Q: What surface of the target does the binder cover?

A: The target is a helix-hairpin-helix DNA-binding motif class 1 domain-containing protein from unclassified Candidatus Omnitrophota, possibly just one domain of it. The binder covers a patch of short helices and glycine-containing loops, bordered by arginines and lysines. All structures and outcomes here are computed, not measured, with a model's interface score judging each substitution.

Q: The target sequence is: MRKIHIAGWLAIAMMVTNFLLYPADLGQAQTLGRTDVAVSSPVNVNKASMEELQTVRGIGPALAQRIVEYREANGKFESLDNLVSIRGISSAKLEKIKNQVTL

The starting design, a 94-residue minibinder, is: SALMRQIRMYSRYIAQVVRAAERGELDEDQVEDVGLMLESIGAMPPPDHPPGYALADEIEGSLIYIARIVKDPKIRRGVERNIRFVRRVKRILQ

Predicted starting complex, target first:
Amino acid sequence: MRKIHIAGWLAIAMMVTNFLLYPADLGQAQTLGRTDVAVSSPVNVNKASMEELQTVRGIGPALAQRIVEYREANGKFESLDNLVSIRGISSAKLEKIKNQVTL
Amino acid sequence: SALMRQIRMYSRYIAQVVRAAERGELDEDQVEDVGLMLESIGAMPPPDHPPGYALADEIEGSLIYIARIVKDPKIRRGVERNIRFVRRVKRILQ
């Protein structure tokens, strides 16, 4: 029962390892200023796969599928605000995801 | 098929939700995501009802387990709401 957290440990280990591999800049500051957030590109809602959309905090499998279906049926999103046309994306949800995504 | 891809994606996600609950990391977004998945399963057309029912049954078992181990009362209430919801979905697809 308690040996089931392996996936969580692997994710943490990969973050730590990747962090340590960039110390050639020495400004890595171990876990401080090297946040991977600065390198992570926003997810493109018009091009991303369902899997890529699910990397966005607040977008699960149902919403990822709805996003893809919407753009296939209606064409590219012209504004991130158009995401509220998707069932399950409220204005509050949009604000949560807005700085993780792009057009 | 598109249906089988959807089922695999949802099954994989519920496994992730179970692991998050075991680590004490299940959050409101994941609880909401499960609700949205159940909504989509409940909307399946009749030819998809048998595999949809099987998936809903798997999700119910996972949610019952999660409800036993989650400590945060706000998260537990959301999980319990999803248990009631998946039972409704199973009745629709039955």
């Amino acid at each position: 029962m308690r040996k089931i957290h392996i996936a969580g440990w692997l994710a943490i280990a990969m973050m730590v390892t990747n962090f340590l591999l960039y110390p050639a800049d020495l400004g890595q500051a171990q876990t401080l200023g090297r946040t991977d957030v600065a390198v992570s590109s926003p997810v493109n809602v018009n091009k991303a796969s369902m899997e890529e959309l699910q990397t966005v905090r607040g977008i699960g499998p149902a919403l990822a599928q709805r996003i893809v279906e919407y753009r296939e049926a209606n064409g590219k999103f012209e504004s991130l605000d158009n995401l509220v046309s998707i069932r399950g994306i409220s204005s509050a949800k949009l604000e949560k995801i807005k700085n993780q995504v792009t057009l | 098929s598109a249906l089988m891809r959807q089922i695999r994606m949802y099954s994989r996600y519920i496994a992730q939700v179970v692991r998050a609950a075991e680590r004490g990391e299940l959050d409101e977004d994941q609880v909401e995501d499960v609700g949205l998945m159940l909504e989509s399963i409940g909307a399946m057309p009749p030819p998809d009802h048998p595999p949809g029912y099987a998936l809903a049954d798997e999700i119910e078992g996972s949610l019952i387990y999660i409800a036993r181990i989650v400590k945060d009362p706000k998260i537990r209430r959301g999980v319990e709401r999803n248990i009631r919801f998946v039972r409704r979905v199973k009745r629709i697809l039955q």

How do they meet?

A: The binder's first helix lays Met9, Tyr10 and Tyr13 against the target's Pro61, while binder Gln6 reaches target Gln65. Its second helix places Leu36 on the target's Leu63, and pairs Asp29, Glu32 and Glu39 with the target's lysines and arginines. Each trial alters the best design so far and is compared with it.

Q: What comes of arginine in place of Gln16, together with leucine in place of Ile64?

A: The pair is predicted to bind more tightly, and both are carried forward. Neither position, in the binder's first and third helices respectively, steadily touches the target before or after, so the contacts leave the gain unexplained.

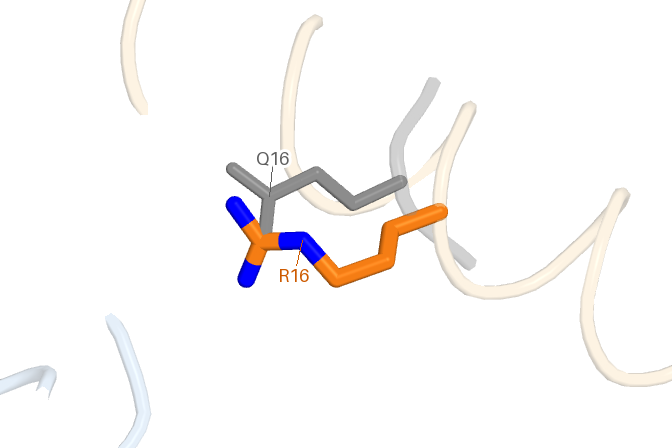
Arginine in place of Gln16, with the old side chain gray and the new one orange; target residues, blue in these close-ups, are too distant to appear. Each close-up shows one of several predicted models, with close polar atoms joined by dashes; the text counts only contacts that most of the models share.

Q: And lysine in place of Gln6, with aspartate in place of Glu32?

A: This variant is far inferior by the score. Gln6 rests on the target's Gln65, which lysine only grazes. Glu32 forms a salt bridge with the target's Lys93, which the shorter aspartate hardly reaches, though binder Asp29 picks up that lysine. Either substitution could be responsible.

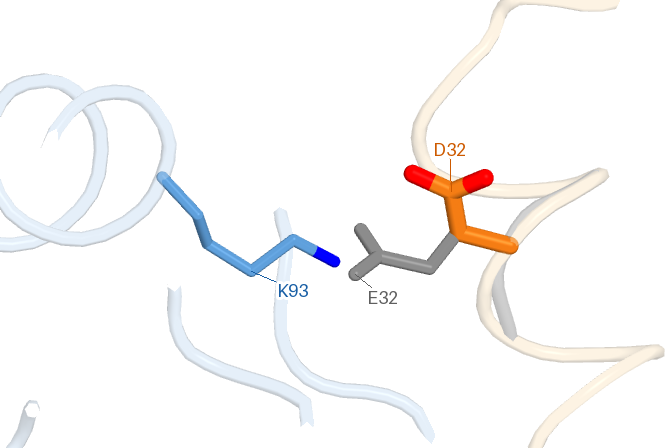
Aspartate in place of Glu32, beside target Lys93.

Q: What about isoleucine in place of Leu36?

A: It is expected to reduce affinity sharply. Both side chains lie against the target's Leu63, but the backbone hydrogen bond to target Arg66 disappears. Isoleucine branches closer to the backbone and may seat the second helix differently, so shape seems to matter as well as hydrophobicity.

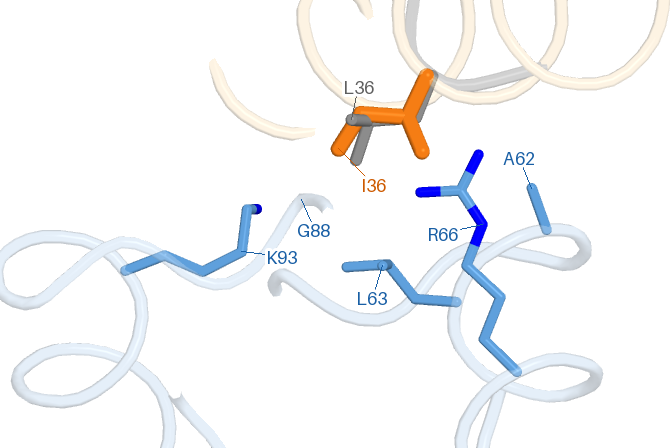
Isoleucine in place of Leu36, among target Ala62, Leu63, Arg66, Gly88 and Lys93.

Q: How does leucine in place of Gln6 fare, with phenylalanine in place of Tyr10?

A: Together they are predicted to be very damaging, and the model cannot place the binder reliably. Gln6 contacts the target's Gln65, and Tyr10 covers its Pro61 and Ala62. Both replacements remove polar groups, which may matter at this edge, but their effects cannot be separated.

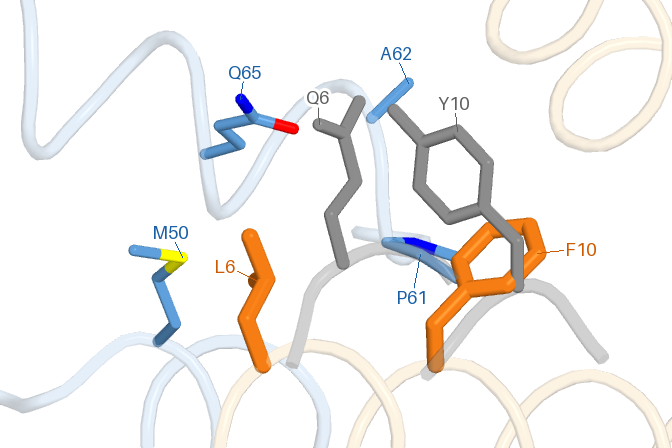
Phenylalanine in place of Tyr10 and leucine in place of Gln6, overlaid on the earlier pose near target Pro61, Ala62 and Gln65.

Q: Take aspartate in place of Met9 and alanine in place of Glu32.

A: Much weaker binding is predicted. Methionine nestles against the target's Met50, Gln54 and Pro61, whereas the short, charged aspartate only skims them. Alanine gives up the salt bridge to target Lys93, and the binder shifts. Lost packing and lost charge pairing could both contribute.

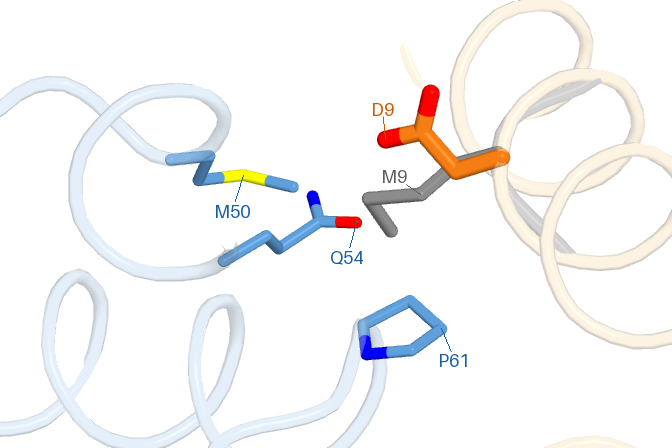
Aspartate in place of Met9, facing target Met50, Gln54 and Pro61.

Q: What does tyrosine in place of Ser40 do?

A: It is expected to hurt a great deal. Serine hydrogen-bonds to the target's Arg66. Tyrosine touches more, spreading over target Ala62, Gln65, Arg66 and Glu69 and hydrogen-bonding to that glutamate. However, binder Tyr10 loses target Ala62, and binder Leu36 loses its backbone bond to Arg66. The ring may gain its contacts by disturbing its neighbours.

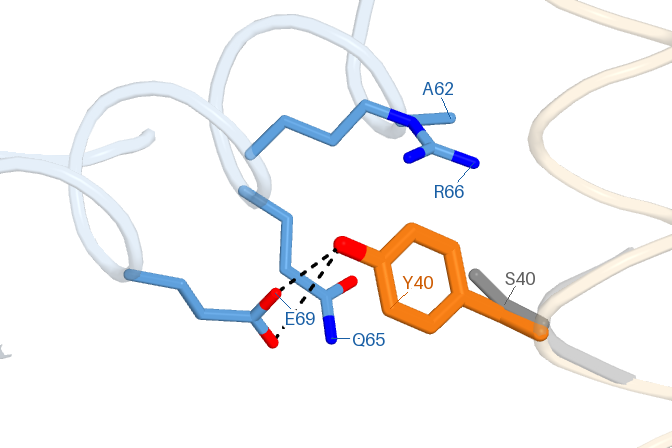
Tyrosine in place of Ser40, with target Ala62, Gln65, Arg66 and Glu69.

Q: And glutamate in place of Asp33?

A: This is expected to enhance affinity, and it joins the best design so far. Aspartate only brushes the target's Gly58, Gly60 and Lys93. Glutamate, one carbon longer, lies along target Gly60, Pro61 and Ala62 and hydrogen-bonds to the backbone of Gly60, Ala62 and Leu63. A target helix begins here, and the exposed amide groups at a helix start suit a carboxylate, which probably explains the gain. Binder Asp29 also adds a salt bridge to target Lys93, and binder Leu36 gains contact with target Arg66 and Gly88.

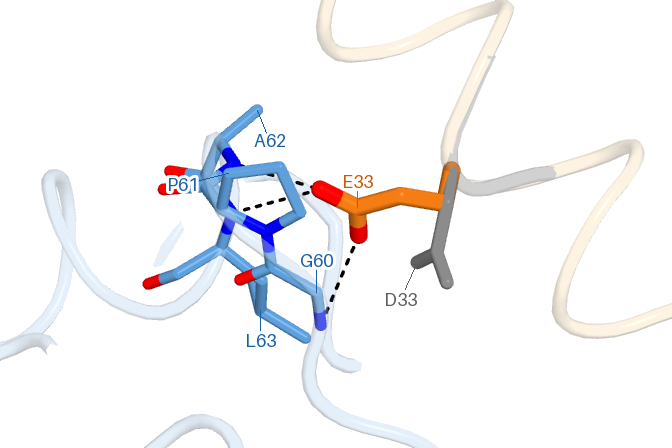
Glutamate in place of Asp33, with target Gly60, Pro61, Ala62 and Leu63.

Q: What happens with serine in place of Glu32?

A: The design is predicted to bind more weakly. The salt bridge to the target's Lys93 goes, and serine finds no lasting partner. With this position changed alone, the result suggests that the charge pair contributes, even though binder Asp29 engages the same lysine.

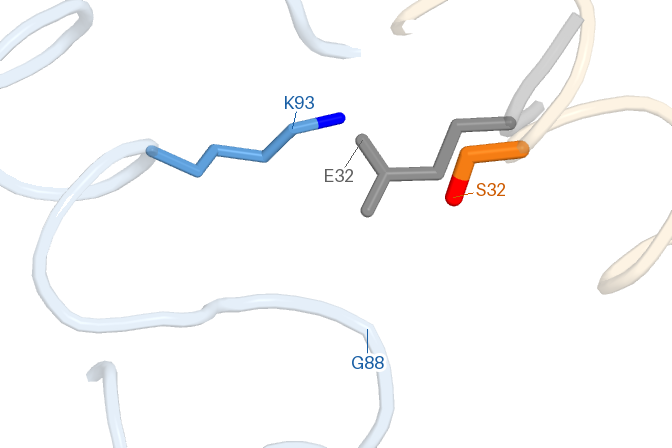
Serine in place of Glu32, near target Gly88 and Lys93.

Q: Consider valine in place of Tyr10, with alanine in place of Glu33.

A: The combination is far inferior by the score, and no dependable binding arrangement emerges. Valine lacks the ring that covers the target's Pro61 and Ala62, and alanine cannot make glutamate's backbone hydrogen bonds. Both trim side chains that hold the same target turn, so the blame cannot be assigned to one.

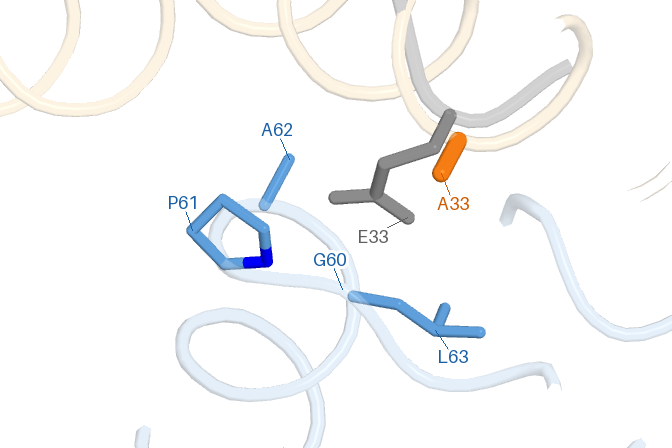
Alanine in place of Glu33, overlaid on the earlier pose at target Gly60, Pro61, Ala62 and Leu63.

Q: How about lysine in place of Glu39?

A: A large loss of affinity is predicted, with the binder's position left uncertain. Glu39, on the second helix, forms salt bridges with the target's Arg66 and Arg87. Lysine reverses the charge, presumably turning attraction into repulsion.

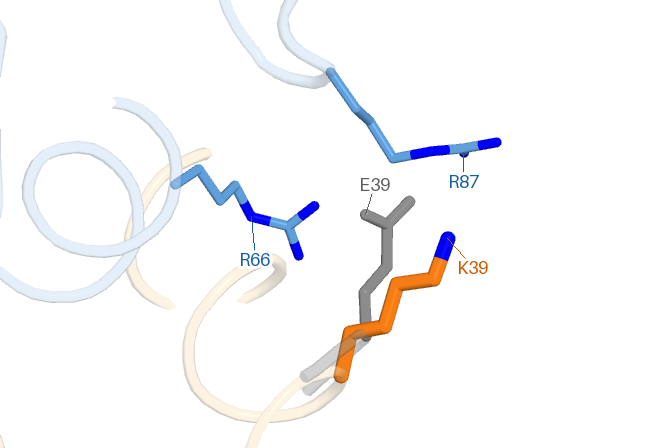
Lysine in place of Glu39, with target Arg66 and Arg87.

Q: And serine in place of Met37?

A: It is expected to hurt. Both residues make only glancing contact with the target's Pro61 and Ala62, so direct contacts explain little. The binder does shift, and methionine may help support the second helix from within.

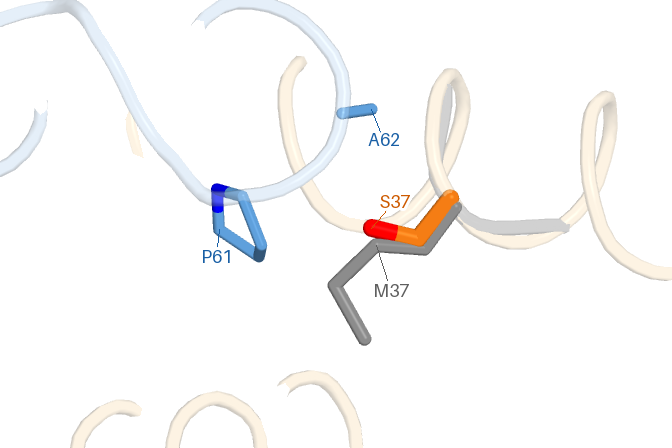
Serine in place of Met37, near target Pro61 and Ala62.

Q: What is the effect of tyrosine in place of Asp29?

A: It is predicted to be strongly damaging. Aspartate sits against the target's Gly58 and forms salt bridges with its Lys93 and Lys96. Tyrosine touches all three but carries no charge, suggesting that packing is a poor exchange for those ion pairs.

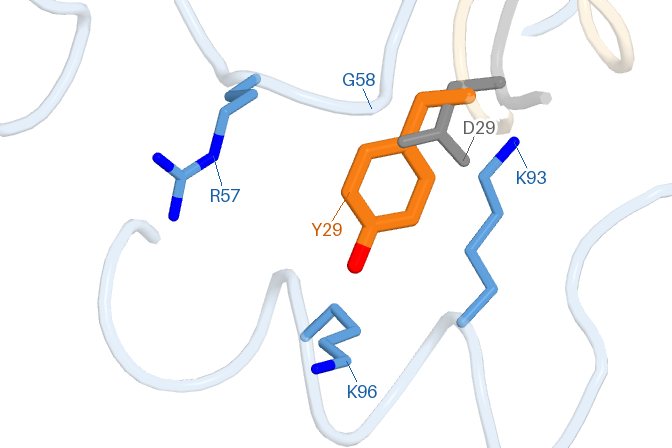
Tyrosine in place of Asp29, among target Arg57, Gly58, Lys93 and Lys96.

Q: What about tyrosine in place of Arg19, along with glutamine in place of Glu33?

A: Affinity is expected to fall steeply, and the model settles on no trustworthy complex. Arg19, in the first helix, has no stable target contact to lose. Glutamine keeps glutamate's length but lacks its charge, which may weaken the hold on the target backbone around Ala62. The tyrosine could also contribute.

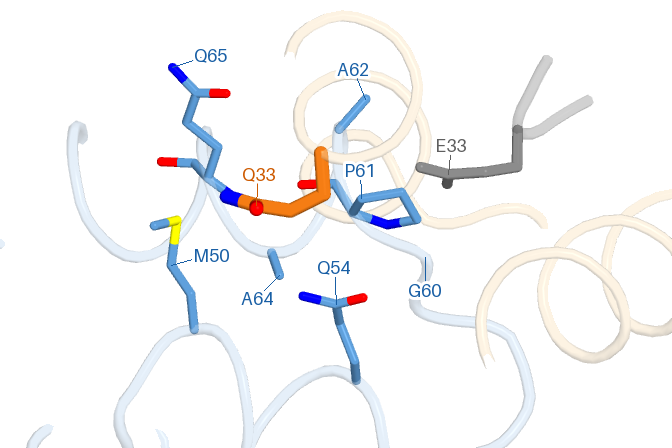
Glutamine in place of Glu33, overlaid on the earlier pose near target Gly60, Pro61 and Ala62.

Q: How does glutamine in place of Glu39 compare?

A: By the score, it is markedly inferior. Salt bridges to the target's Arg66 and Arg87 give way to hydrogen bonding with Arg66 alone, and the binder moves. Glutamine is about the same size, so this points to the negative charge itself being important.

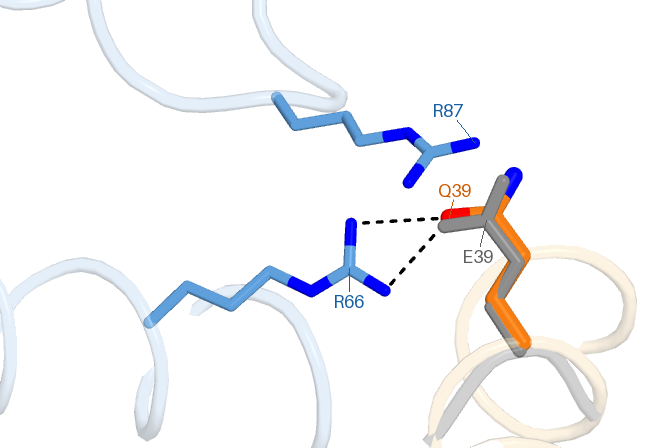
Glutamine in place of Glu39, with target Arg66 and Arg87.

Q: And leucine in place of Ser11, with glutamate in place of Asp29?

A: This pair is predicted to bind far more weakly. The longer acid keeps the salt bridge to the target's Lys96 but loses its Lys93 and Gly58. Ser11 has no regular partner, while leucine grazes target Met15 and Val16, outside the main site, and the binder shifts. Aspartate's length may suit position 29, but the leucine clouds that reading.

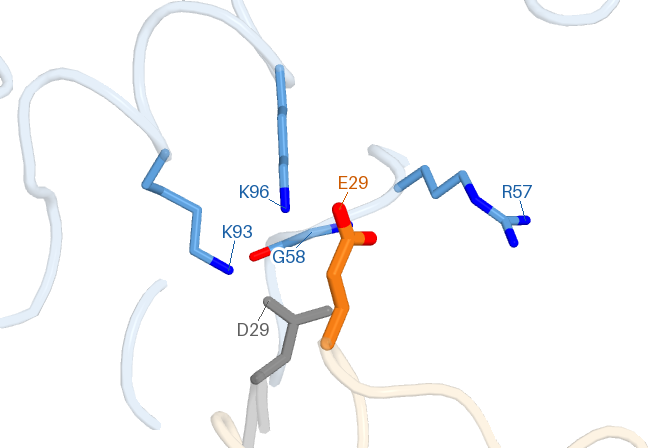
Glutamate in place of Asp29, among target Arg57, Gly58, Lys93 and Lys96.

Q: What comes of phenylalanine in place of Ser11, with asparagine in place of Glu39?

A: They are expected to hurt badly. Phenylalanine gains contact with the target's Val16 and Phe19, and the binder repositions. Asparagine hydrogen-bonds to target Arg66 and Arg87 but cannot form salt bridges. That fits the other losses of negative charge at position 39, although phenylalanine may share the blame.

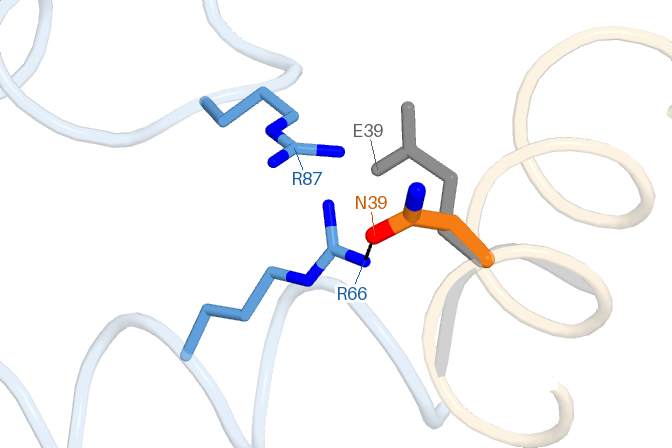
Asparagine in place of Glu39, with target Arg66 and Arg87.

Q: And isoleucine in place of Arg12, with asparagine in place of Glu33?

A: The prediction is much weaker binding. Position 12 stays clear of the target with either residue. Asparagine touches target Gly60 and hydrogen-bonds to Lys93, but glutamate's backbone bonds vanish, as does binder Asp29's salt bridge to that lysine. The short, neutral side chain is the likelier cause, though it is not tested alone.

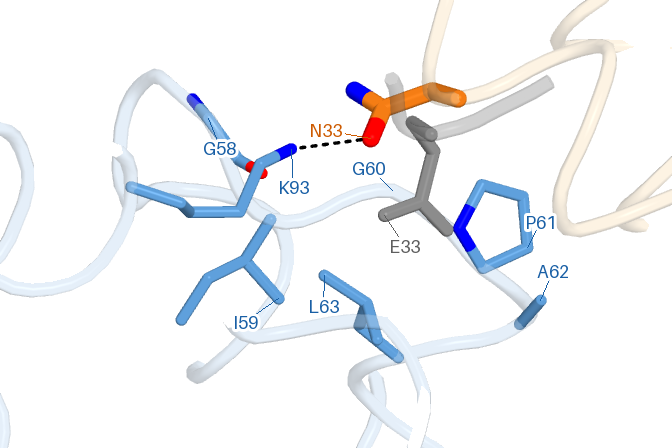
Asparagine in place of Glu33, with target Gly60, Pro61, Ala62, Leu63 and Lys93.

Q: Which design is best overall?

A: The one with arginine in place of Gln16, leucine in place of Ile64 and glutamate in place of Asp33. It is predicted to bind far more tightly than the starting design, and its interface is modelled with confidence.

Its sequence is: SALMRQIRMYSRYIARVVRAAERGELDEDQVEEVGLMLESIGAMPPPDHPPGYALADEIEGSLLYIARIVKDPKIRRGVERNIRFVRRVKRILQ

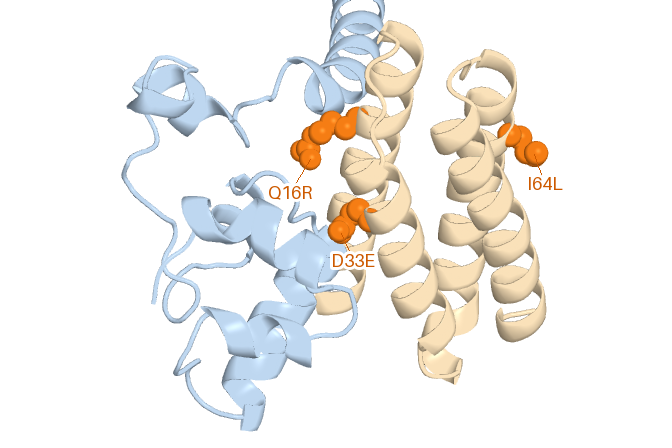
The final complex, with the target pale blue, the binder pale orange and side chains that differ from the start as orange spheres.

Q: What does this target want from a binder?

A: The predictions favor an acidic second helix with well-matched side-chain lengths. Glutamate at binder position 33 reaches the target backbone from Gly60 to Leu63. Binder Asp29 and Glu32 pair with target Lys93, Asp29 also with Lys96, and binder Glu39 with target Arg66 and Arg87.

They also favor leucine at binder position 36, against target Leu63, and keeping Met37. The binder's Met9, Tyr10 and Tyr13 provide large side chains around target Pro61, though the first two are changed only alongside other substitutions and Tyr13 is untested.

The changes to avoid, by these predictions, are neutralizing or reversing those acids, swapping Leu36 for isoleucine, and putting a bulky ring at position 40. Extra contacts do not appear to pay when they displace the existing salt bridges and backbone hydrogen bonds.